# Fitting a helical minibinder to a bacterial nucleotidyl transferase domain

A phenylalanine stands out from a glutamate-rich helix at the centre of this site, offering an aromatic ring amid negative charge. It belongs to a bacterial polymerase nucleotidyl transferase domain-containing protein, the target of a 66-residue minibinder. All structures here are computed, and every change in binding is a prediction rather than a measurement.

Target: MNKAIIDEAAAVLKSVLTDEFGDGIELTMFGSAVRGTYDRESDIDILVLLPFEPTTNIEETIFGIAFDIELKYNIVFGLIVYSGRFWNSELAATMPLHRNIEREGARI

Starting binder: QEELELEEYLRNFFLRMKVIDRYIDKKLNGGNLTEDEADLIIRIFYKLIRKVIKMFVEYRRSKRKQ

This is the structural model for those sequences.
């Protein structure tokens, strides 16, 4: 698995999610994909921020879109979905995940 | 904080499994699930299960240190 495939798959994910949910959606890559330490066994870790509160149906739609892309590119995503409102809250700021993404994340 | 991340990861894990299960049902009703599809699905489940185990072990360790 190489960076060109990772970047293409991430771009397709952003394109399809933007078509489905609008331009207010934000995607940030983190983890091994950003650090360049990826291999066939690595997840492509992506934070998805929605401009509204996600429902279960919305999250199922997102995971379905992601799975179609996983099949096409033979990759595995590690998706995490939050609202922008939650992500910017004081509670979210206490999460180790939040600190890691704020420190090393790459906007897509 | 580790507890919140574990709970959210478990929630995402089950939603993702639900999506994949629907896909499997669809393909089996249509008569084929390719070897490549099965390999990917197995890899996804394997990774998710390993992550859950690691997070649970780390959560248990943090509780004992407190």
């Amino acid at each position: 698995m190489n960076k060109a495939i990772i970047d293409e798959a991430a771009a397709v994910l952003k394109s399809v999610l933007t078509d489905e949910f609008g331009d207010g959606i934000e995607l940030t890559m983190f983890g091994s994909a950003v650090r360049g330490t990826y291999d066939r066994e690595s997840d492509i870790d992506i934070l998805v921020l929605l401009p509204f509160e996600p429902t279960t149906n919305i999250e199922e739609t997102i995971f379905g879109i992601a799975f179609d892309i996983e099949l096409k590119y033979n990759i595995v995503f590690g998706l995490i979905v939050y609202s922008g409102r939650f992500w910017n809250s004081e509670l979210a700021a206490t999460m180790p995940l939040h600190r890691n993404i704020e420190r090393e994340g790459a906007r897509i | 904080q580790e507890e919140l991340e574990l709970e959210e990861y478990l929630r995402n894990f089950f939603l993702r499994m639900k999506v994949i299960d629907r896909y499997i049902d669809k393909k089996l009703n249509g008569g084929n699930l390719t070897e490549d599809e099965a390999d990917l699905i197995i890899r996804i489940f394997y990774k998710l299960i390993r992550k859950v185990i690691k997070m649970f072990v780390e959560y248990r360790r943090s509780k004992r240190k407190q």

That phenylalanine is target F63. The binder's first helix runs from target T94, M95 and P96 across F63 to F67, and its second helix covers target L71, V76 and a loop carrying D43. Each candidate is compared with the parent sequence, the best design up to that point.

## The N-terminus and the first helix

Q1N is predicted to strengthen binding, and it enters the parent sequence. Both amides lie against target T94, but the asparagine also forms a backbone-to-backbone hydrogen bond with it, and binder E2 now meets target P96. The shorter side chain may let the terminus settle closer.

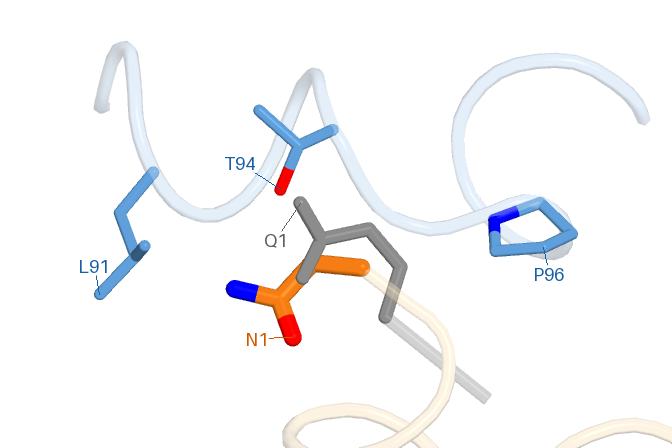
Q1N beside target L91, T94 and P96, with the old side chain gray, the new one orange and target residues blue. The close-ups each come from a single predicted structure, whose polar contacts are dashed; only those that persist from model to model count as bonds in the text.

E8A+K18R is predicted to be beneficial, and both swaps are carried forward. Alanine only grazes target Y82, where the glutamate rested, while arginine keeps the lysine's salt bridge to target E60. Binder N12 gains a hydrogen bond to the backbone of target L79, and binder K51 pairs with target D43. Removing an acid that began near target E59 plausibly eases repulsion, though neither swap is tested alone.

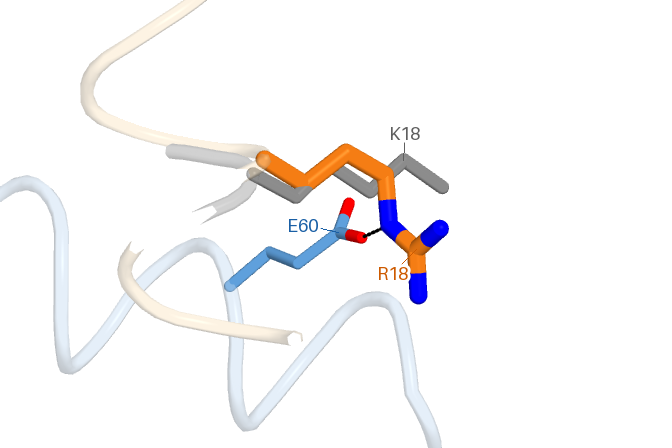
K18R with target E60.

For L15W+R16E, the prediction is much weaker binding. Tryptophan keeps the leucine's contacts with target E59, E60 and F63, reaches T56 and hydrogen-bonds to E59. At position 16, however, glutamate loses both the salt bridge to target E70 and the hydrogen bond to the F77 backbone, and sets acid beside acid. The charge reversal is the likelier culprit, but the bulky ring may share the blame.

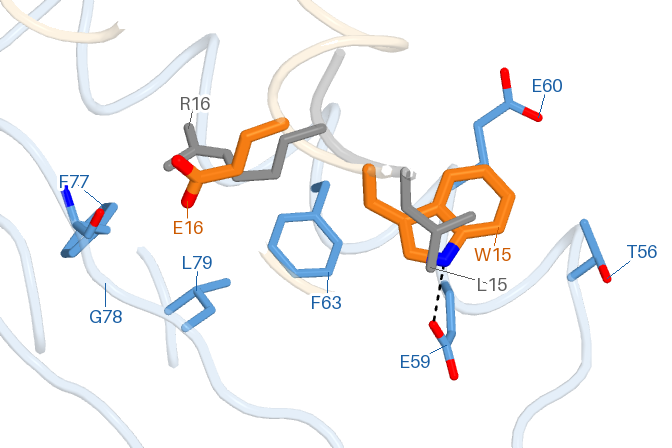
L15W+R16E among target T56, E59, E60, F63, F77 and L79.

R16K is predicted to be deleterious. Lysine still touches target F63, pairs with E70 and bonds to the F77 backbone, so the contacts do not explain the loss. Arginine's broad guanidinium may simply serve these partners better than a single ammonium group.

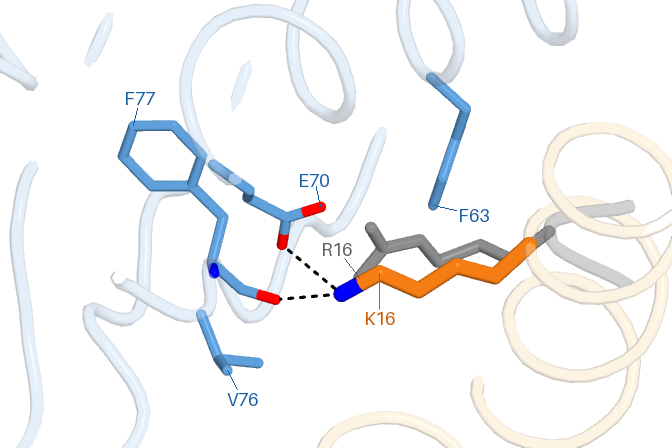
R16K with target F63, E70, V76 and F77.

L15E+I20A is predicted to weaken binding greatly. Glutamate puts negative charge beside target E59 and E60, where leucine offered a nonpolar surface, and alanine falls short of target F67, which isoleucine touched. Repulsion and lost packing could both contribute.

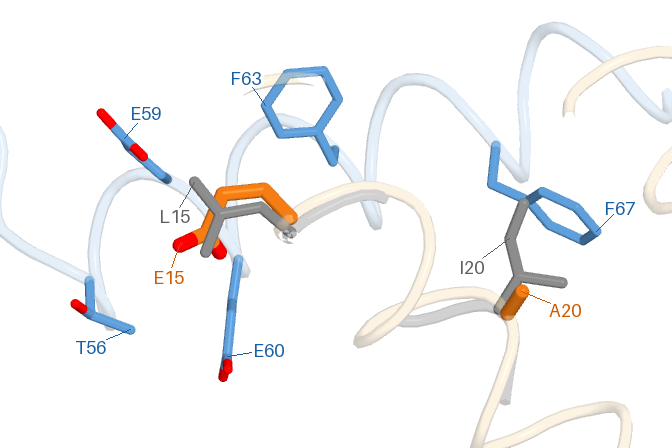
L15E+I20A facing target T56, E59, E60, F63 and F67.

E5D+K63L is predicted to strengthen binding, so both swaps join the parent sequence. Aspartate, like glutamate, lies against target P96 and L97 and hydrogen-bonds to the L97 backbone. Binder position 63 has no lasting target contact as either lysine or leucine. The contacts leave the gain unexplained, and it cannot be assigned to either swap.

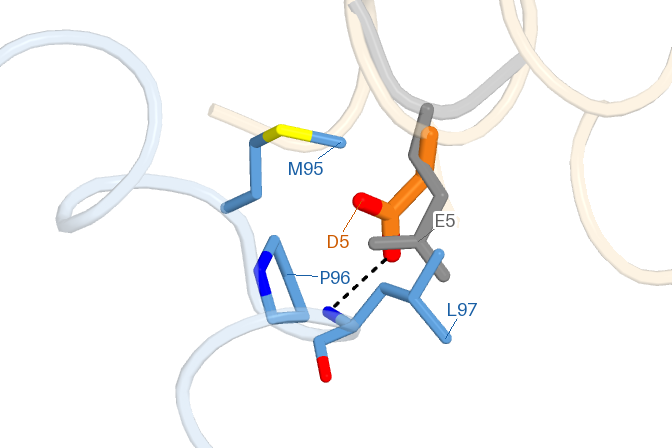
E5D beside target M95, P96 and L97.

## The rim and the outward-facing positions

Y23F is predicted to be neutral, and the parent sequence keeps its tyrosine. Either ring rests against target F67 and L71, which suggests that the hydroxyl adds little.

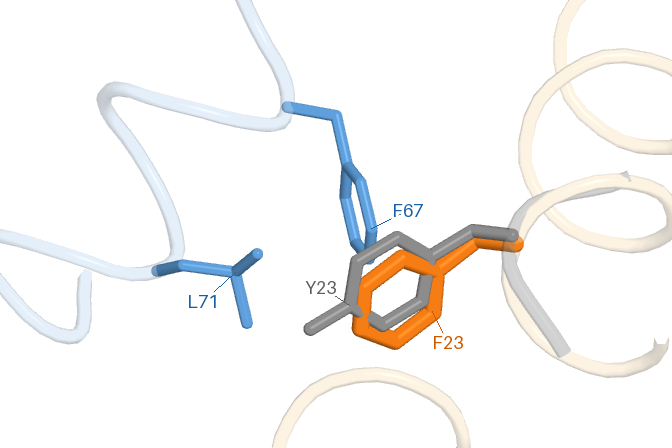
Y23F with target F67 and L71.

Binding is predicted to weaken with N1S+A8M. Serine retains the backbone hydrogen bond to target T94 but loses the asparagine's packing there. Methionine presses against target I80 and Y82, which alanine only brushes. That added contact does not rescue the pair, and either swap could carry the cost.

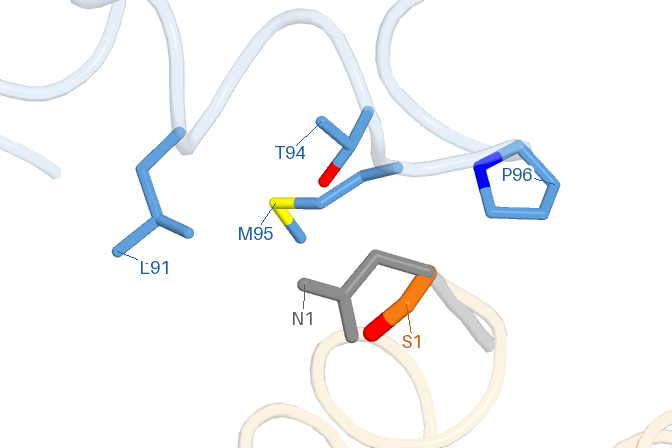
N1S near target L91, T94, M95 and P96.

R60Q leaves predicted binding essentially unchanged and is not kept. Neither side chain engages the target from this position late in the binder's second helix.

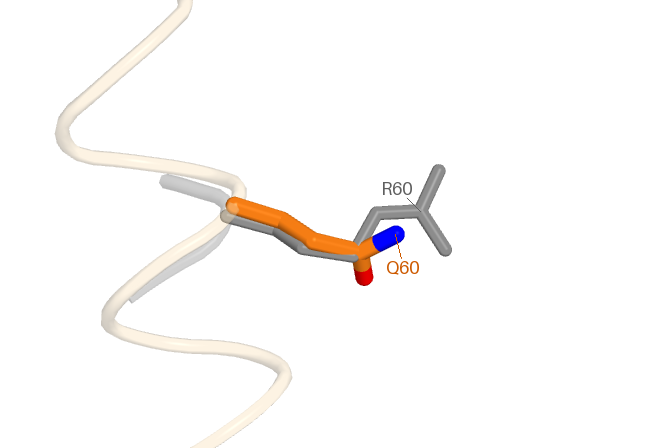
R60Q, with no target residue close enough to be drawn.

E37Y is predicted to be deleterious. Tyrosine touches target L71 just as glutamate does, so the larger ring finds no new partner. Small rearrangements elsewhere, including binder L15 losing touch with target E60, give no clear cause.

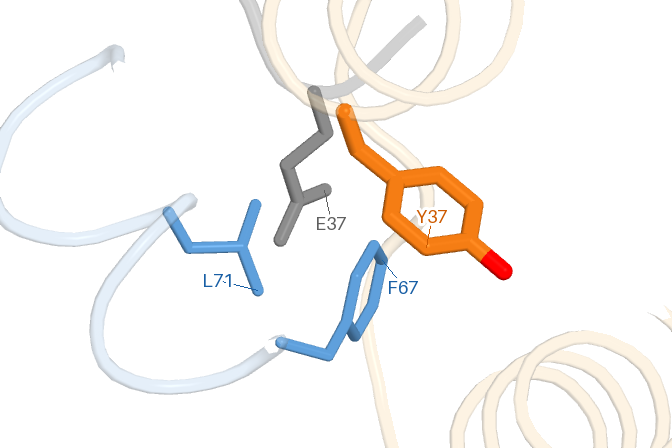
E37Y beside target F67 and L71.

L4I+Y23M is predicted to weaken binding. Isoleucine keeps the leucine's contacts with target L91 and M95. Methionine holds target F67 but loses L71, and binder I20 also slips off F67. A flexible chain may cover this hydrophobic patch less well than a ring, although the branched isoleucine could also suit its helix less well.

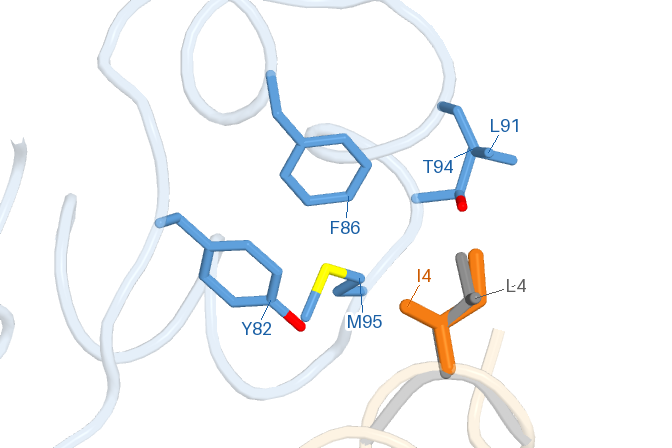
L4I among target Y82, F86, L91, T94 and M95.

The predicted effect of N32G is neutral, and the swap is dropped. The residue sits in the loop between the binder's helices, with no persistent target contact before or after.

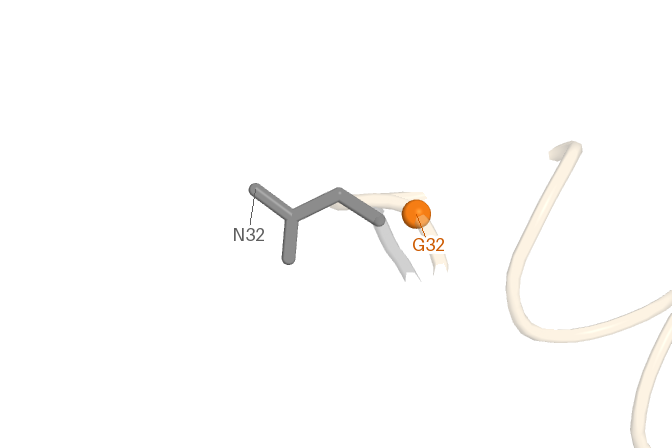
N32G, with no target residue near enough to appear.

## The target's strands and the D43 loop

Y9I+R43Q is predicted to be strongly deleterious. Isoleucine gives up the contact that binder Y9 makes with target I80. Glutamine loses the arginine's hydrogen bond to target N74 and its contact with V76, and merely skims N74. These losses apparently outweigh any relief from removing a positive charge near target R40.

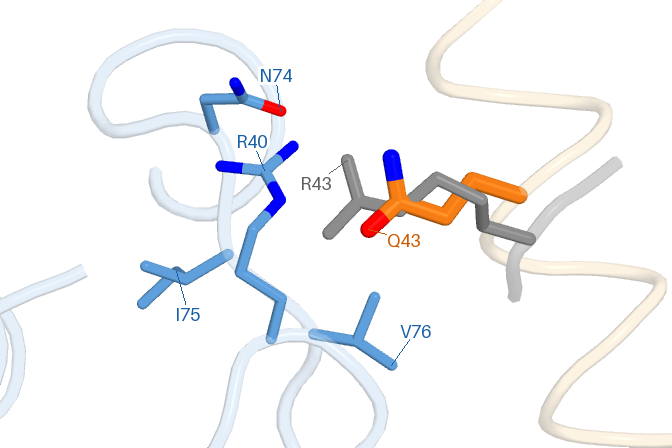
R43Q with target R40, N74, I75 and V76.

K51R is predicted to make no real difference, so lysine stays. Both side chains form salt bridges with target D43 and D45, suggesting that this acidic pair accepts either shape of positive charge.

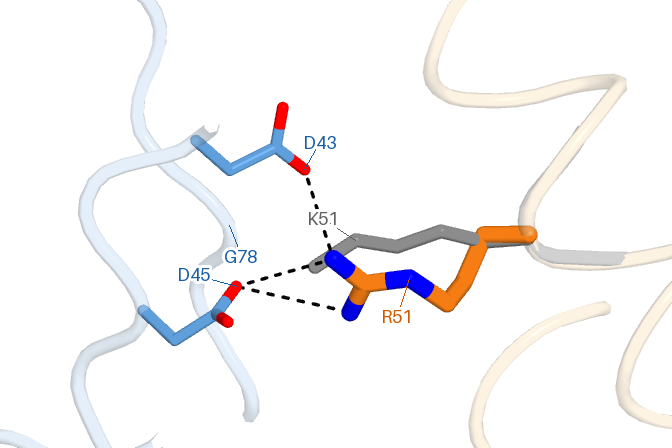
K51R near target D43, D45 and G78.

## Along the F63 and F67 helix

E2D+R16K is predicted to weaken binding sharply. The shorter aspartate nearly loses the glutamate's contact with target P96, while lysine again retains the arginine's partners, target F63, E70 and F77. R16K alone was already unfavorable, and the larger drop hints that E2D adds to the cost, though the parent sequence has changed in between.

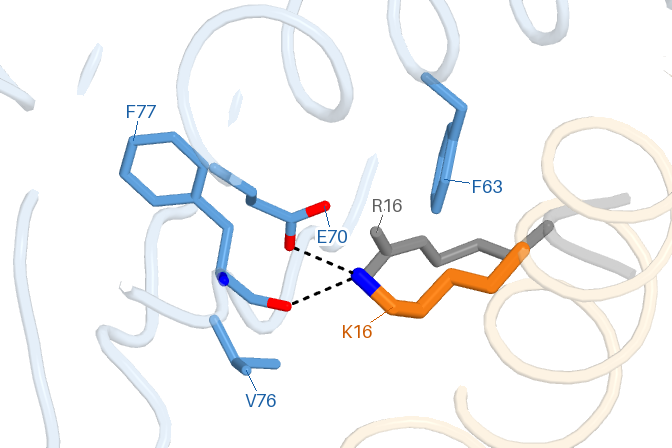
R16K against target F63, E70, V76 and F77.

L15E+I41L is predicted to be deleterious. Glutamate again sits near the like charge of target E59 and gives up the leucine's contact with E60. Leucine at binder position 41 still meets target F67, but binder I20 no longer does. The misplaced acid is a reasonable suspect, though it is never tested alone.

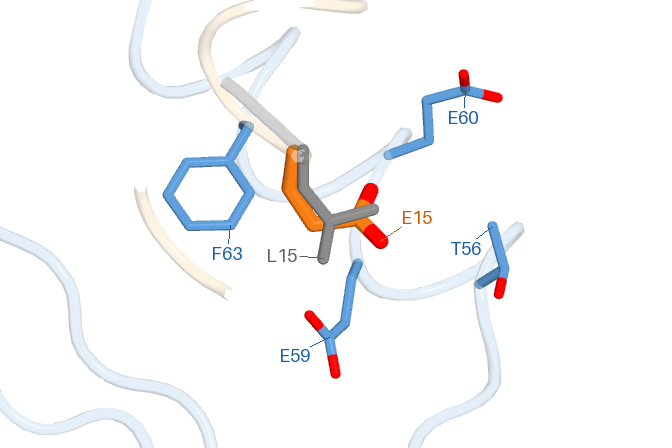
L15E facing target T56, E59, E60 and F63.

With N12R+Y23L, predicted binding is far weaker. Arginine preserves the asparagine's contact with target F63 and its hydrogen bond to the L79 backbone, while leucine keeps F67 but misses L71. The whole binder shifts, and its N1 and E2 come away from target T94 and P96. A long side chain in the middle of the interface may force that movement, but losing the ring at position 23 could contribute.

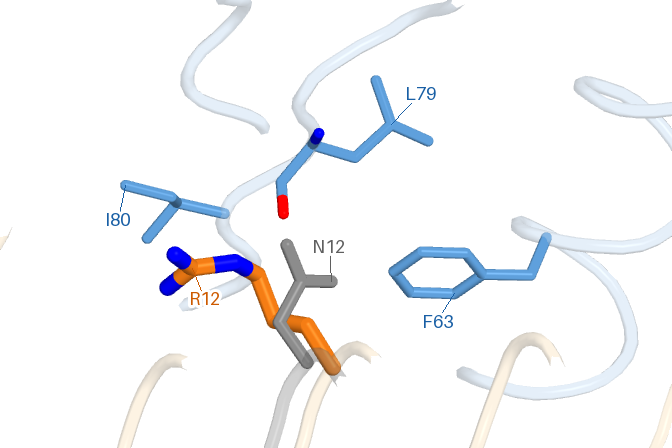
N12R with target F63, L79 and I80.

R22E+L40V is predicted to be neutral and is not adopted. Glutamate loses the arginine's salt bridge to target E60. Valine keeps the leucine's contacts with target E70 and L71 and adds N74. The bridge may be dispensable while binder R18 also serves E60, or the two swaps may offset each other.

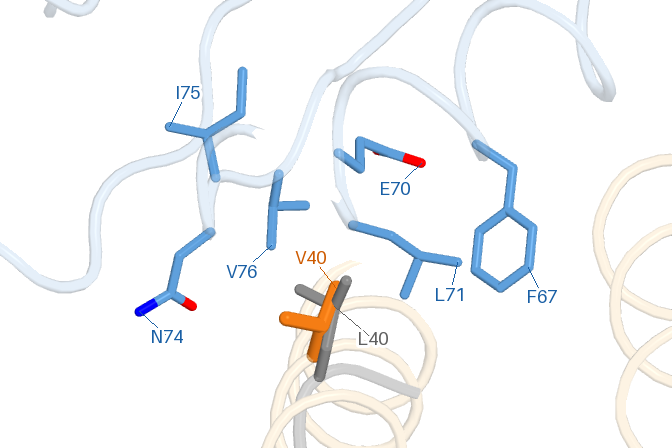
L40V among target F67, E70, L71, N74, I75 and V76.

## The assembled interface

The best design carries Q1N+E5D+E8A+K18R+K63L. It is predicted to bind far more strongly than the starting binder, and its modelled interface is confident.

Final binder: NEELDLEAYLRNFFLRMRVIDRYIDKKLNGGNLTEDEADLIIRIFYKLIRKVIKMFVEYRRSLRKQ

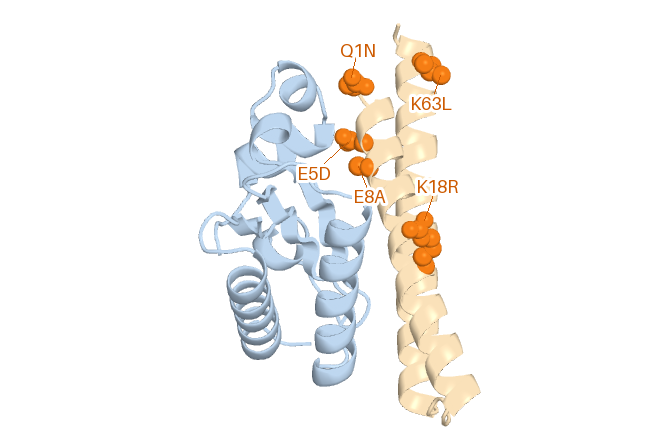
The final complex, with the target pale blue, the binder pale orange and side chains that differ from the start as orange spheres.

## What this target wants

The predictions favor a nonpolar face along target F63, F67, L71 and V76, supplied by binder L15, V19, I20, I41 and I44, with an aromatic ring at position 23. Around that face they favor positive charge toward the target's acids. The clearest case is arginine at binder position 16, where even lysine does worse. Binder R11 and R18 meet target E59 and E60, and either lysine or arginine at position 51 suits target D43 and D45.

Toward the N-terminus, the favored design has asparagine at position 1 against target T94, E2 against P96, L4 against L91 and M95, D5 at the L97 backbone and a small alanine at position 8. It also retains binder Y9 at target I80, the compact N12 at the L79 backbone and R43 at N74. Most of these preferences rest on paired swaps or untested positions, so they are less certain individually.

The predictions argue against acids at binder positions 15 and 16, tyrosine at 37, and combinations that shorten I20, remove the ring at 23 or enlarge N12. The swaps at binder positions 32 and 60, away from the target, bring no predicted gain.